# Designing an antibody Fv against the EsaC protein analog (Listeria type 3)

Target, the EsaC protein analog from Bacillota: MSKLLPIGSVVQLKNGQVKIMIINRYPLYDNKGEIGYLDYSGCVYPFGMTDNQACFFNNEDIEKVWFEGYIDESEEEMQVTIEDELSQIPYPKYSLADL

Starting Fv, numbered sequentially along each chain: VH: QVQLPESGPRLVKPSETLSLTCSVSGESITAGPNYWTWIRQHPGKGLEWIGNIINFASADYSPSLKTRLTISIDTSKNQFYLRLNSATAADTAVYYCARSTLTFYGGSIDHFIMGVWGQGTTVTVSS VL: DIVMTQSPLSLPVTPGEPASISCRSSQSLRGGLGVIFLDWYLQKPGQSPQLLIYLASNRFSGVPDRFSGSGSGTYFTLKISRVEAEDVGVYYCMQILQLPYTFGQGTKVEIK

Predicted complex (target, then binder):
């Protein structure tokens, strides 16, 4: 059971050219009509969300964490909530190879 | 519609600096994560990638030109530039600028494609 | 540097016939997750290059469906199912796996 990075974390993905800032945890991805989830989605740092382009990935796809995002009590509570809801997700977990 | 007109002197003397400007019209050069790219084509020859730059990062250069080449952006003028020092006759070519636009293939793999090109400008290096 | 070798270098065609252009790389263009980092361009006479195919098999916006690309790690093919007169020009493959990015030497397609 991997601890999720907080939103606002900036990472380098394996084989990526750009830095990605995490904006969602456990996002849904529609893979040609088959819905699943991944650990994260993010946008390109420092441009932000442009043209609704988001990048989807898992913890194992991260090569380096450039910056860990802000953590306070609300983030700690969110981590608990996310873990409780994970067991109830009615979708499969995707890897990048599935996409 | 995005357009990328190139401009600069058409004749450059050997040992002088070849300087070109690509003006970006139809969008802000800072609007998204694009690589701004220079390509050249020698007379009767194929295409050669010479370098690119993305906003807020350093440029990438072809190793064969790296010691003489500078690519830069001026966001206030919405332009990017090519500067090639110590020009020789071997630098005679048509120079193109291009926009390499980001896509996420399969939702995750960043890939830049050169979907928009300038019309090209011919530079001759001759005494 | 990755060397890209095209074949044939000159391809005379008759309109309505199929055409096929090959490109070979000196090393695999298969990156992470099996993605193939190869693009195809067309330079029509007197014009700037235009993108046709990206990542080996994906048609760029506005490119007719008579163009298709395929390939493996080191061998790639661009096919035109029925050549039209406006398809004349020089076709280039380009690897975008690693710097410096490199083009093939070009295949000139012209009407017989």
């Amino acid at each position: 059971m991997s601890k999720l990075l907080p939103i606002g974390s900036v990472v380098q993905l394996k084989n990526g050219q750009v830095k990605i800032m995490i904006i969602n945890r456990y996002p849904l991805y529609d893979n040609k009509g088959e819905i699943g989830y991944l650990d994260y989605s993010g946008c390109v740092y420092p441009f932000g969300m442009t043209d609704n382009q988001a990048c989807f990935f898992n913890n194992e796809d991260i090569e380096k964490v450039w910056f860990e995002g802000y953590i306070d009590e609300s983030e700690e509570e969110m981590q608990v909530t996310i873990e409780d809801e994970l067991s109830q997700i009615p979708y499969p977990k995707y890897s990048l190879a599935d996409l | 519609q995005v357009q990328l007109p190139e401009s600069g002197p058409r004749l450059v003397k050997p040992s002088e600096t070849l300087s070109l400007t690509c003006s970006v019209s139809g969008e802000s050069i800072t609007a998204g994560p694009n690589y701004w790219t220079w390509i050249r084509q020698h007379p009767g020859k194929g295409l050669e990638w010479i370098g690119n730059i993305i906003n807020f990062a350093s440029a990438d250069y072809s190793p064969s030109l790296k010691t003489r080449l500078t690519i830069s952006i001026d966001t206030s003028k919405n332009q990017f530039y090519l500067r090639l020092n110590s020009a020789t006759a071997a630098d005679t070519a048509v120079y193109y600028c291009a926009r390499s636009t980001l896509t996420f293939y399969g939702g995750s793999i960043d890939h830049f494609i050169m979907g928009v090109w300038g019309q090209g400008t011919t530079v001759t290096v001759s005494s | 540097d990755i060397v890209m070798t095209q074949s044939p270098l000159s391809l005379p065609v008759t309109p309505g016939e199929p055409a096929s252009i090959s490109c070979r790389s000196s090393q695999s263009l298969r990156g992470g997750l099996g993605v193939i980092f190869l693009d195809w361009y067309l330079q029509k006479p007197g014009q700037s290059p235009q993108l046709l195919i990206y990542l080996a098999s994906n048609r760029f916006s506005g490119v007719p469906d008579r163009f298709s690309g395929s390939g493996s790690g080191t061998y790639f093919t661009l096919k035109i199912s029925r050549v039209e007169a406006e398809d004349v020009g020089v076709y280039y493959c380009m690897q975008i796996l690693q710097l410096p990015y490199t083009f093939g030497q070009g295949t000139k397609v012209e009407i017989k």

None of these binders was made or tested; all structures and binding effects are predictions.

## 1. Heavy position 103

Judged against the starting design, heavy Thr103 to Ile greatly improved predicted binding and became the baseline. The threonine in CDR-H3 had only grazed target Gln53, and isoleucine made no lasting contact. Heavy Asp110 gained a backbone hydrogen bond with target Gln17, while light Tyr101 lost its bond to that residue. The benefit may have come indirectly, through loop shape.

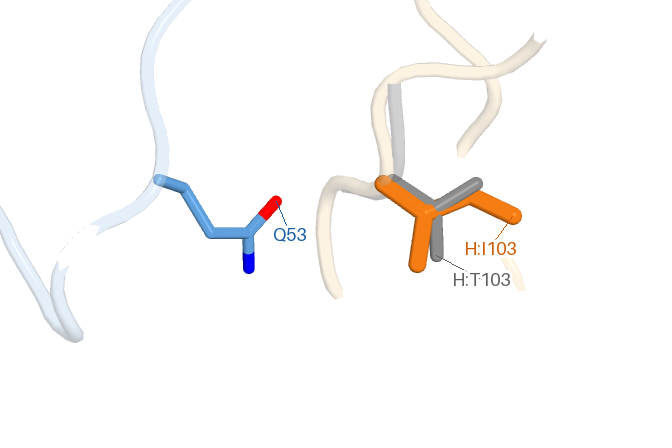
Heavy Thr103 to Ile near target Gln53, with the old side chain gray, the new one orange and the target blue. Dashes in these pictures mark polar contacts in a single prediction; a bond that most other predictions lack is treated as absent in the text.

## 2. Three loop glycines

The binder was changed by heavy Gly32 to Pro, heavy Gly106 to His and light Gly32 to Ile. A large predicted impairment followed. Histidine bonded to the backbone of target Leu99, and isoleucine met target Lys14 and Asn15, but heavy Ser108 left target Leu96 and heavy Asp110 lost its newly gained bond. Replacing three flexible glycines may have strained the loops.

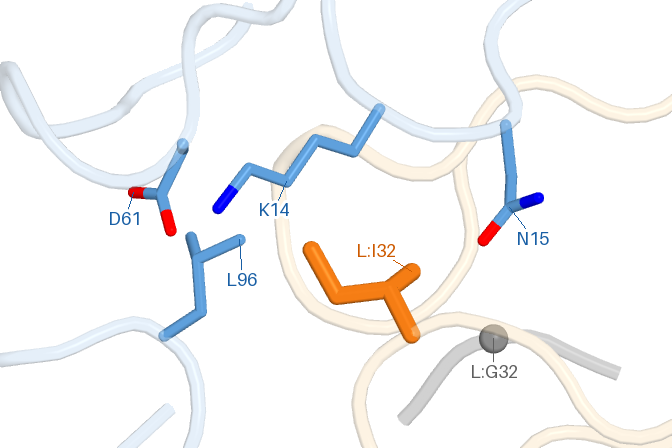
Light Gly32 to Ile, with target Lys14, Asn15, Asp61 and Leu96.

## 3. Heavy position 107

The heavy Gly107 to Leu mutant was predicted to bind far less strongly than the baseline. Leucine kept glycine's main-chain hydrogen bond with target Phe56 and added packing against that residue and target Tyr29, Leu96 and Leu99. However, heavy Ser108 lost target Leu96, suggesting that a side chain here crowded its neighbor.

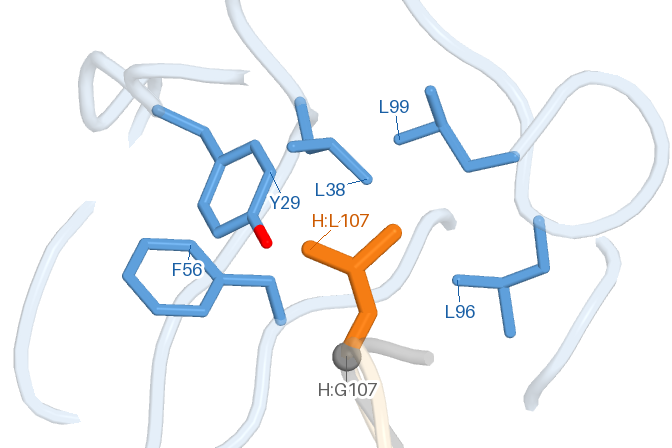
Heavy Gly107 to Leu among target Tyr29, Phe56, Leu96 and Leu99.

## 4. Heavy position 106

With heavy Gly106 changed to Lys, predicted binding went up, and the edit was kept. Glycine had merely brushed target Tyr29, Leu96 and Leu99, whereas lysine rested against Leu99. Its long, flexible chain probably offered a nonpolar surface while leaving the charge exposed to water.

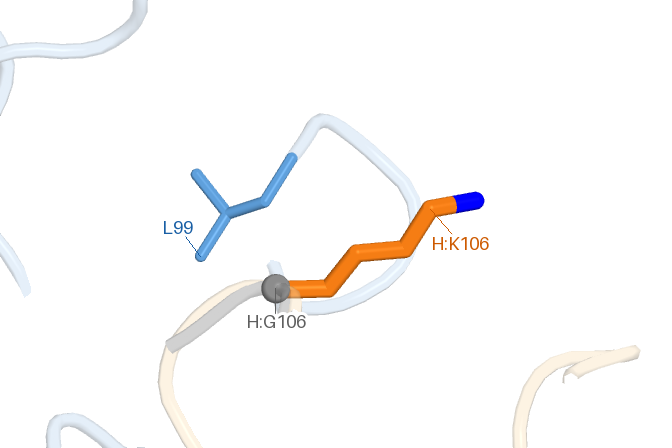
Heavy Gly106 to Lys beside target Leu99.

## 5. Heavy position 104

Heavy Phe104 to Trp brought essentially no predicted change from the baseline and was not kept. Both rings lay against target Ile20, Val44, Gln53, Ala54 and Cys55. This largely nonpolar patch apparently accepted a bigger ring without rewarding it.

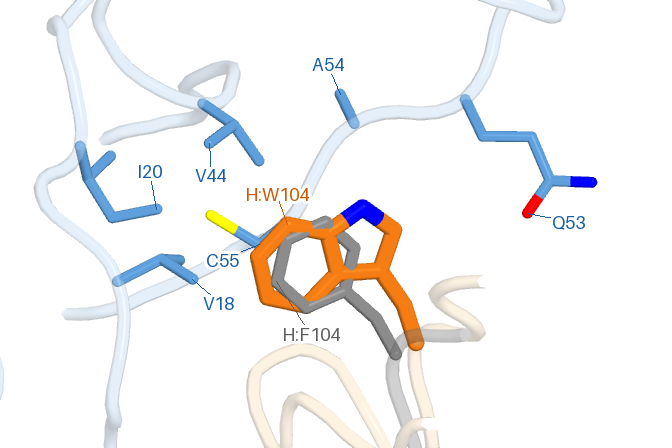
Heavy Phe104 to Trp, with target Ile20, Val44, Gln53, Ala54 and Cys55.

## 6. Heavy 54 and 104, light 32

Against the baseline, heavy Ile54 to Ser, heavy Phe104 to Tyr and light Gly32 to Leu sharply diminished predicted binding. No reliable pose emerged, so the new contacts were unknown. Heavy Ile54 had touched target Phe47, and heavy Phe104 the Ile20 patch; hydroxyl groups may have suited neither surface.

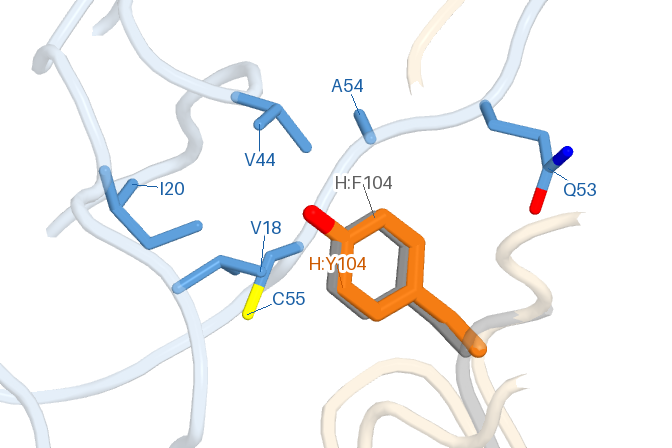
Heavy Phe104 to Tyr, with target Ile20, Val44 and Cys55.

## 7. Three CDR-H3 positions and light 32

The edits were heavy Leu102 to Arg, Gly107 to Tyr and Ile109 to Leu, plus light Gly32 to Tyr. Predicted binding suffered badly. Arginine formed a salt bridge with target Asp51, and the light tyrosine bonded to target Asn15, Glu60 and Asp61. But the backbone bonds from heavy 102 to target Gln53 and heavy 107 to target Phe56 vanished, and heavy Phe104 left target Ile20 and Val44. New polar contacts apparently could not offset a disturbed core.

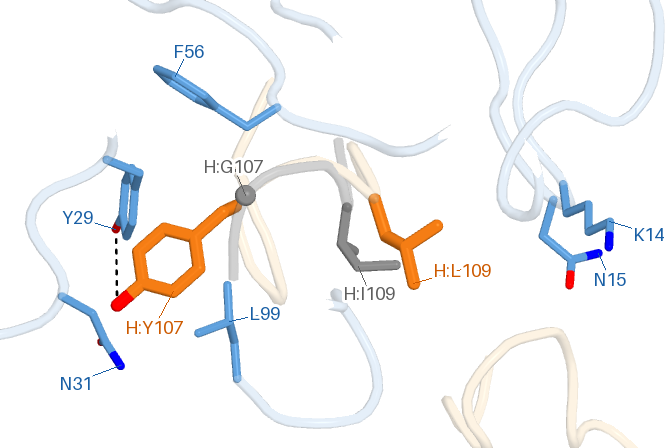
Heavy Gly107 to Tyr and Ile109 to Leu, with target Lys14, Asn15, Tyr29 and Phe56.

## 8. Three heavy phenylalanines and light 33

A mutant combining heavy Phe56 to Leu, Phe104 to Arg and Phe112 to Trp with light Leu33 to Phe was expected to bind far more weakly, and could not be placed with confidence. The original residues had covered target Pro46 and Phe47, the Ile20 patch, Val18 and Leu96, respectively. Burying arginine's charge at heavy 104 was a plausible cause, though not an isolated one.

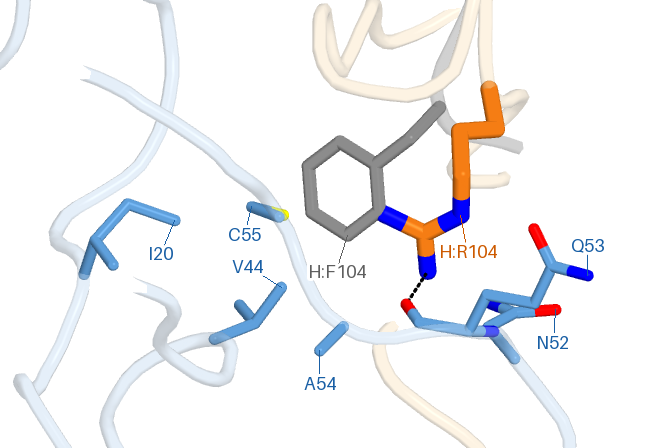
Heavy Phe104 to Arg, with target Ile20, Val44, Gln53 and Cys55.

## 9. Heavy 56 and 102, light 33

When heavy Phe56 to Leu, heavy Leu102 to Ala and light Leu33 to Ile were made together, predicted binding fell steeply. Again the pose was uncertain. Both mutants with leucine at heavy 56 fared this way, hinting that target Pro46 and Phe47 preferred an aromatic partner, although each carried other edits.

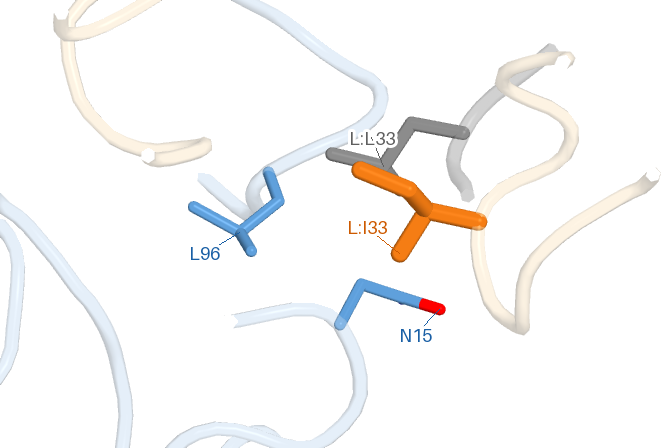
Light Leu33 to Ile, with target Asn15 and Leu96.

## 10. Heavy position 110

Heavy Asp110 to Gln left predicted binding about level, and the baseline stood. Glutamine preserved the hydrogen bonds to the backbone of target Gln17 and Val18, so these evidently needed no negative charge. Its own packing narrowed to target Gly16, heavy Phe112 shifted from target Val18 to Gln17, and heavy Ile54 lost target Phe47.

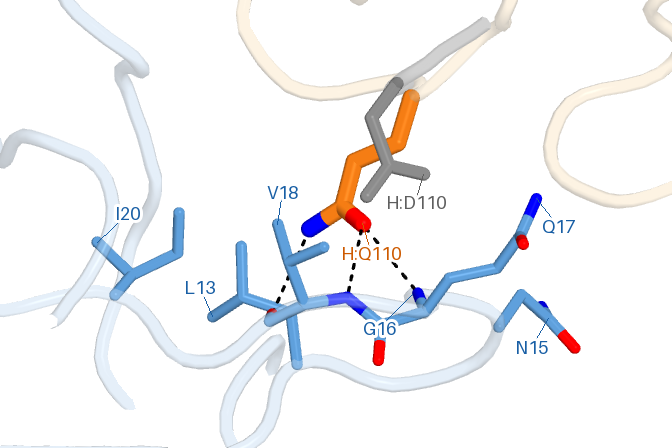
Heavy Asp110 to Gln beside target Gly16, Gln17 and Val18.

## 11. Heavy 31 and 32, light 33

Relative to the baseline, heavy Ala31 to Tyr, heavy Gly32 to Arg and light Leu33 to Ile diminished predicted binding. In CDR-H1, arginine gained a salt bridge to target Asp51, while tyrosine only skimmed the surface. Isoleucine loosened the light chain's hold on target Leu96, which may have outweighed the new charge pair.

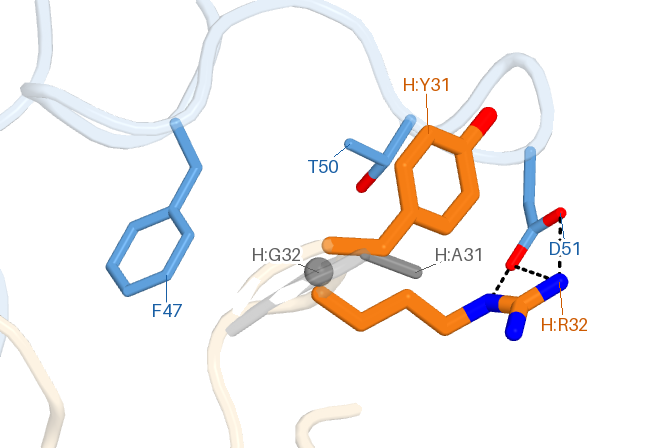
Heavy Gly32 to Arg and Ala31 to Tyr, with target Phe47, Thr50 and Asp51.

## 12. Heavy 101, 108 and 110

The binder received heavy Thr101 to Lys, Ser108 to Ala and Asp110 to Gln. Predicted binding was enhanced, and all three were carried forward. Lysine formed a salt bridge with target Asp51 where threonine had made no stable contact, alanine stayed against target Leu96, and heavy Phe104 gained a backbone bond to target Gln53. Since the glutamine edit had been neutral alone, the gain probably involved the other two.

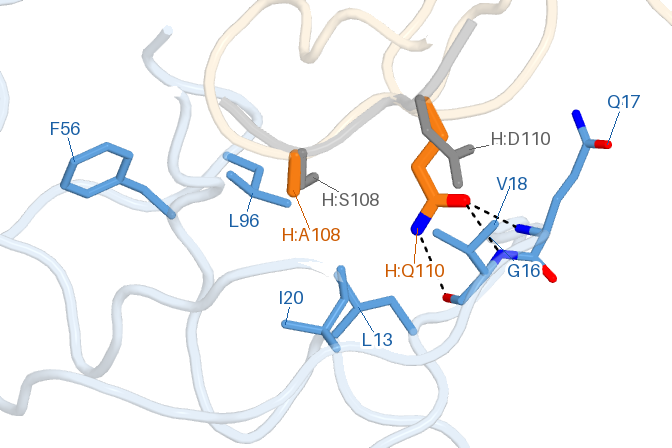
Heavy Asp110 to Gln and Ser108 to Ala, with target Gln17, Val18, Phe56 and Leu96.

## 13. Heavy position 101

The heavy Lys101 to His mutant was predicted to bind less strongly than the baseline. The salt bridge with target Asp51 became an ordinary hydrogen bond. Histidine is shorter and mostly uncharged at neutral pH, so this single edit pointed to the value of lysine's charge and reach.

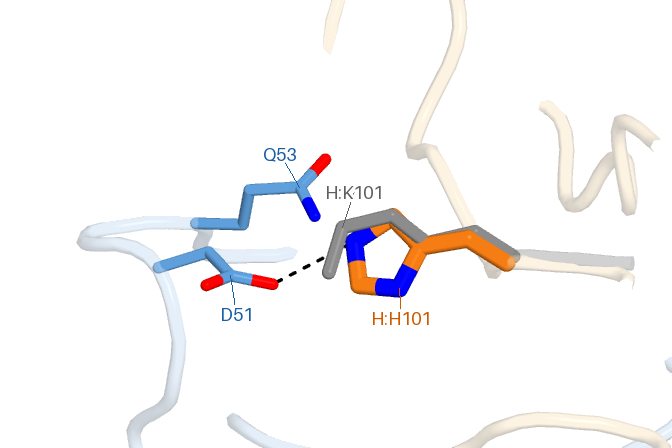
Heavy Lys101 to His near target Asp51 and Gln53.

## 14. CDR-H1 and CDR-H2

With heavy Ala31 to Ser, Tyr35 to Arg, Asn55 to Leu and Ala57 to Glu, predicted binding rose, giving a new baseline. Arginine and glutamate both hydrogen-bonded to target Gln17, which tyrosine had scarcely reached and alanine had not engaged. Leucine packed against target Phe47, a natural partner that asparagine had only brushed. Serine stayed peripheral, and heavy Phe112 loosened from target Gln17. No edit could be credited individually.

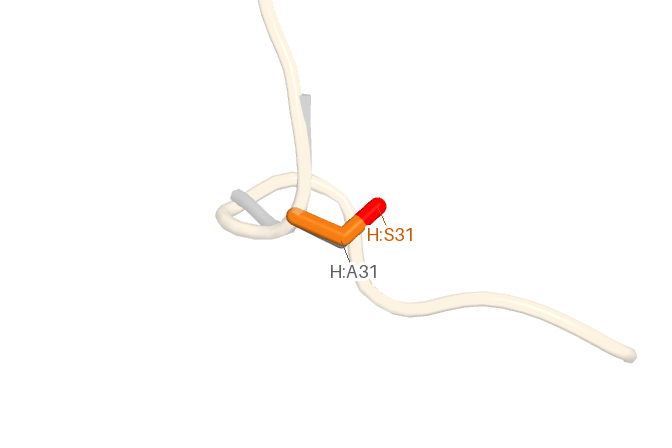
Heavy Ala31 to Ser, with no target residue near enough to be drawn.

## 15. Light position 33

Light Leu33 to Trp made no clear predicted difference and was not adopted. In CDR-L1, leucine had lain against target Leu96 and Ala97; tryptophan kept Leu96 but traded Ala97 for Asp61, apparently an even exchange.

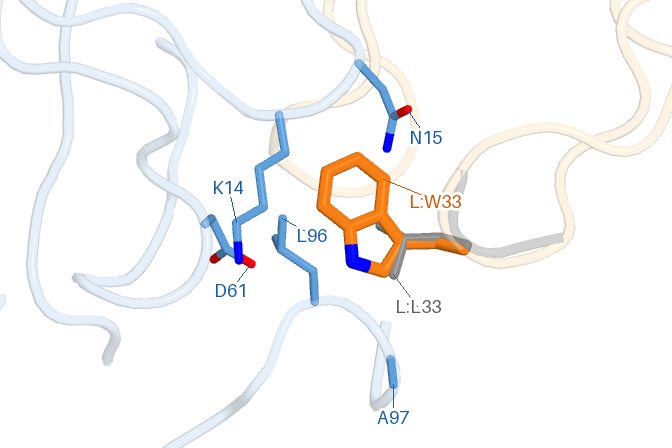
Light Leu33 to Trp, with target Asp61, Leu96 and Ala97.

## 16. Heavy 106, 107 and 110, light 33

Compared with the baseline, heavy Lys106 to Gln, Gly107 to Ile and Gln110 to Glu, with light Leu33 to Met, greatly reduced predicted binding. Glutamate kept the bonds at heavy 110 and methionine still touched target Leu96, but glutamine let go of target Leu99. Heavy Glu57 switched from target Gln17 to Lys19. Isoleucine added nonpolar contacts at heavy 107, much as leucine had, and was a likely contributor to the loss.

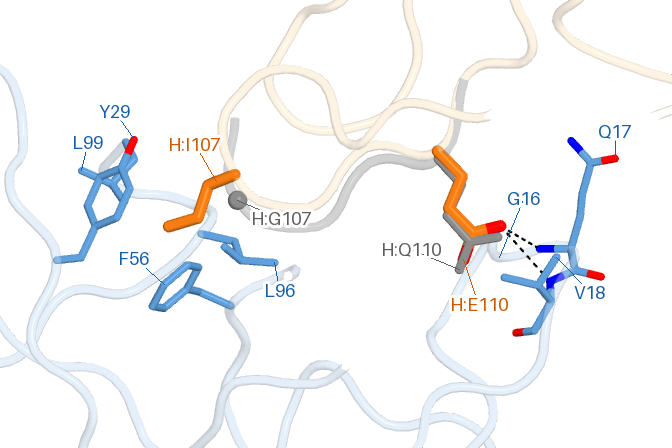
Heavy Gly107 to Ile and Gln110 to Glu, with target Gln17, Val18, Tyr29 and Phe56.

## 17. Heavy 35, 55 and 106

The edits were heavy Arg35 to Thr, Leu55 to Val and Lys106 to Ile, and the predicted result was a severe impairment. Heavy 35 and heavy Glu57 both lost their bonds to target Gln17, and the shorter valine hardly reached target Phe47. Isoleucine still packed against target Leu99, so the lost CDR-H1 and CDR-H2 contacts offered the more visible explanation.

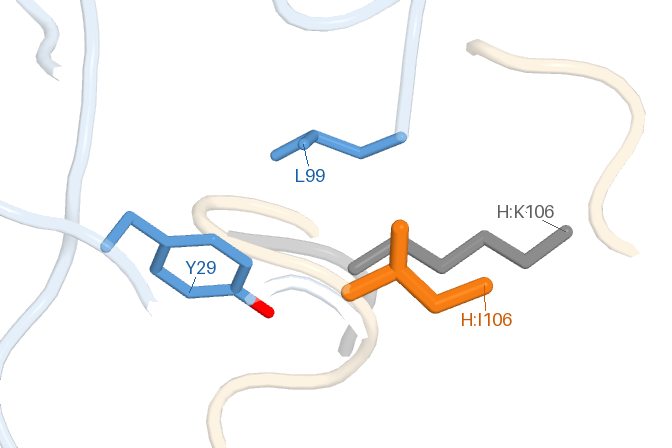
Heavy Lys106 to Ile, with target Tyr29 and Leu99.

## 18. Heavy 56, 104 and 112

The mutant with heavy Phe56 to Trp, Phe104 to Tyr and Phe112 to Tyr was expected to bind far less strongly than the baseline. Contacts at heavy 56 and 112 were unchanged, but tyrosine at heavy 104 lost target Ile20, Val44 and the backbone bond to Gln53. Heavy Glu57 also released target Gln17. Since tryptophan had been tolerated at heavy 104, the hydroxyl seemed a likelier problem than size.

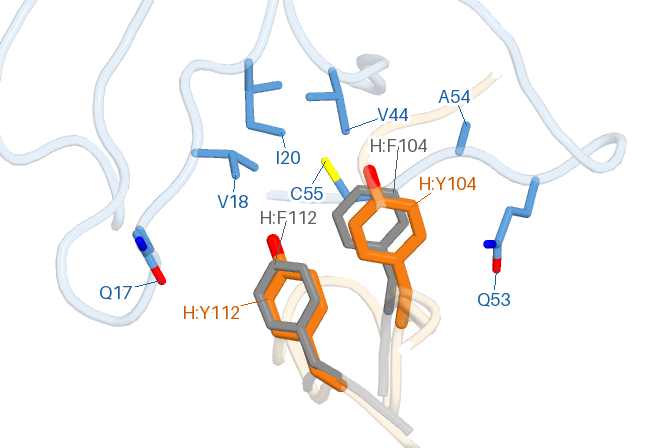
Heavy Phe104 to Tyr and Phe112 to Tyr, with target Gln17, Val18, Ile20 and Val44.

## The resulting design and what the target favors

The best design was mutant 14, which also carried the edits of mutants 1, 4 and 12. It had a confidently modelled interface and was predicted to bind far better than the start.

Final Fv: VH: QVQLPESGPRLVKPSETLSLTCSVSGESITSGPNRWTWIRQHPGKGLEWIGNIILFESADYSPSLKTRLTISIDTSKNQFYLRLNSATAADTAVYYCARSKLIFYKGAIQHFIMGVWGQGTTVTVSS VL: DIVMTQSPLSLPVTPGEPASISCRSSQSLRGGLGVIFLDWYLQKPGQSPQLLIYLASNRFSGVPDRFSGSGSGTYFTLKISRVEAEDVGVYYCMQILQLPYTFGQGTKVEIK

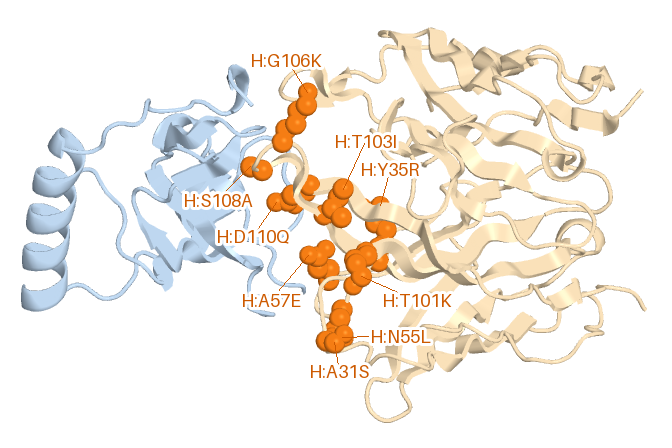
The final complex, with the target pale blue, the binder pale orange and side chains changed from the start as orange spheres.

The predictions favored an interface centered on CDR-H3: phenylalanine or tryptophan at heavy 104 against target Ile20, Val44 and Cys55, and glycine at heavy 107 pairing with the backbone of target Phe56. They also favored isoleucine at heavy 103, lysine at heavy 101 for target Asp51, and lysine at heavy 106 for target Leu99. Aspartate or glutamine served at heavy 110, bonding to the backbone of target Gln17 and Val18.

Around this core, heavy Pro33, Leu55 and Phe56 gave target Phe47 nonpolar partners, and heavy Arg35 and Glu57 gave target Gln17 polar ones, though none was varied alone. Target Leu96 was met by a small residue at heavy 108 and by leucine or tryptophan at light 33.

The predictions argued against bulk at heavy 107 and histidine at heavy 101. Less certainly, because the edits came in groups, they disfavored tyrosine or arginine at heavy 104 and replacing heavy Phe56 or either chain's Gly32. Added contacts did not pay when they displaced established packing or backbone bonds.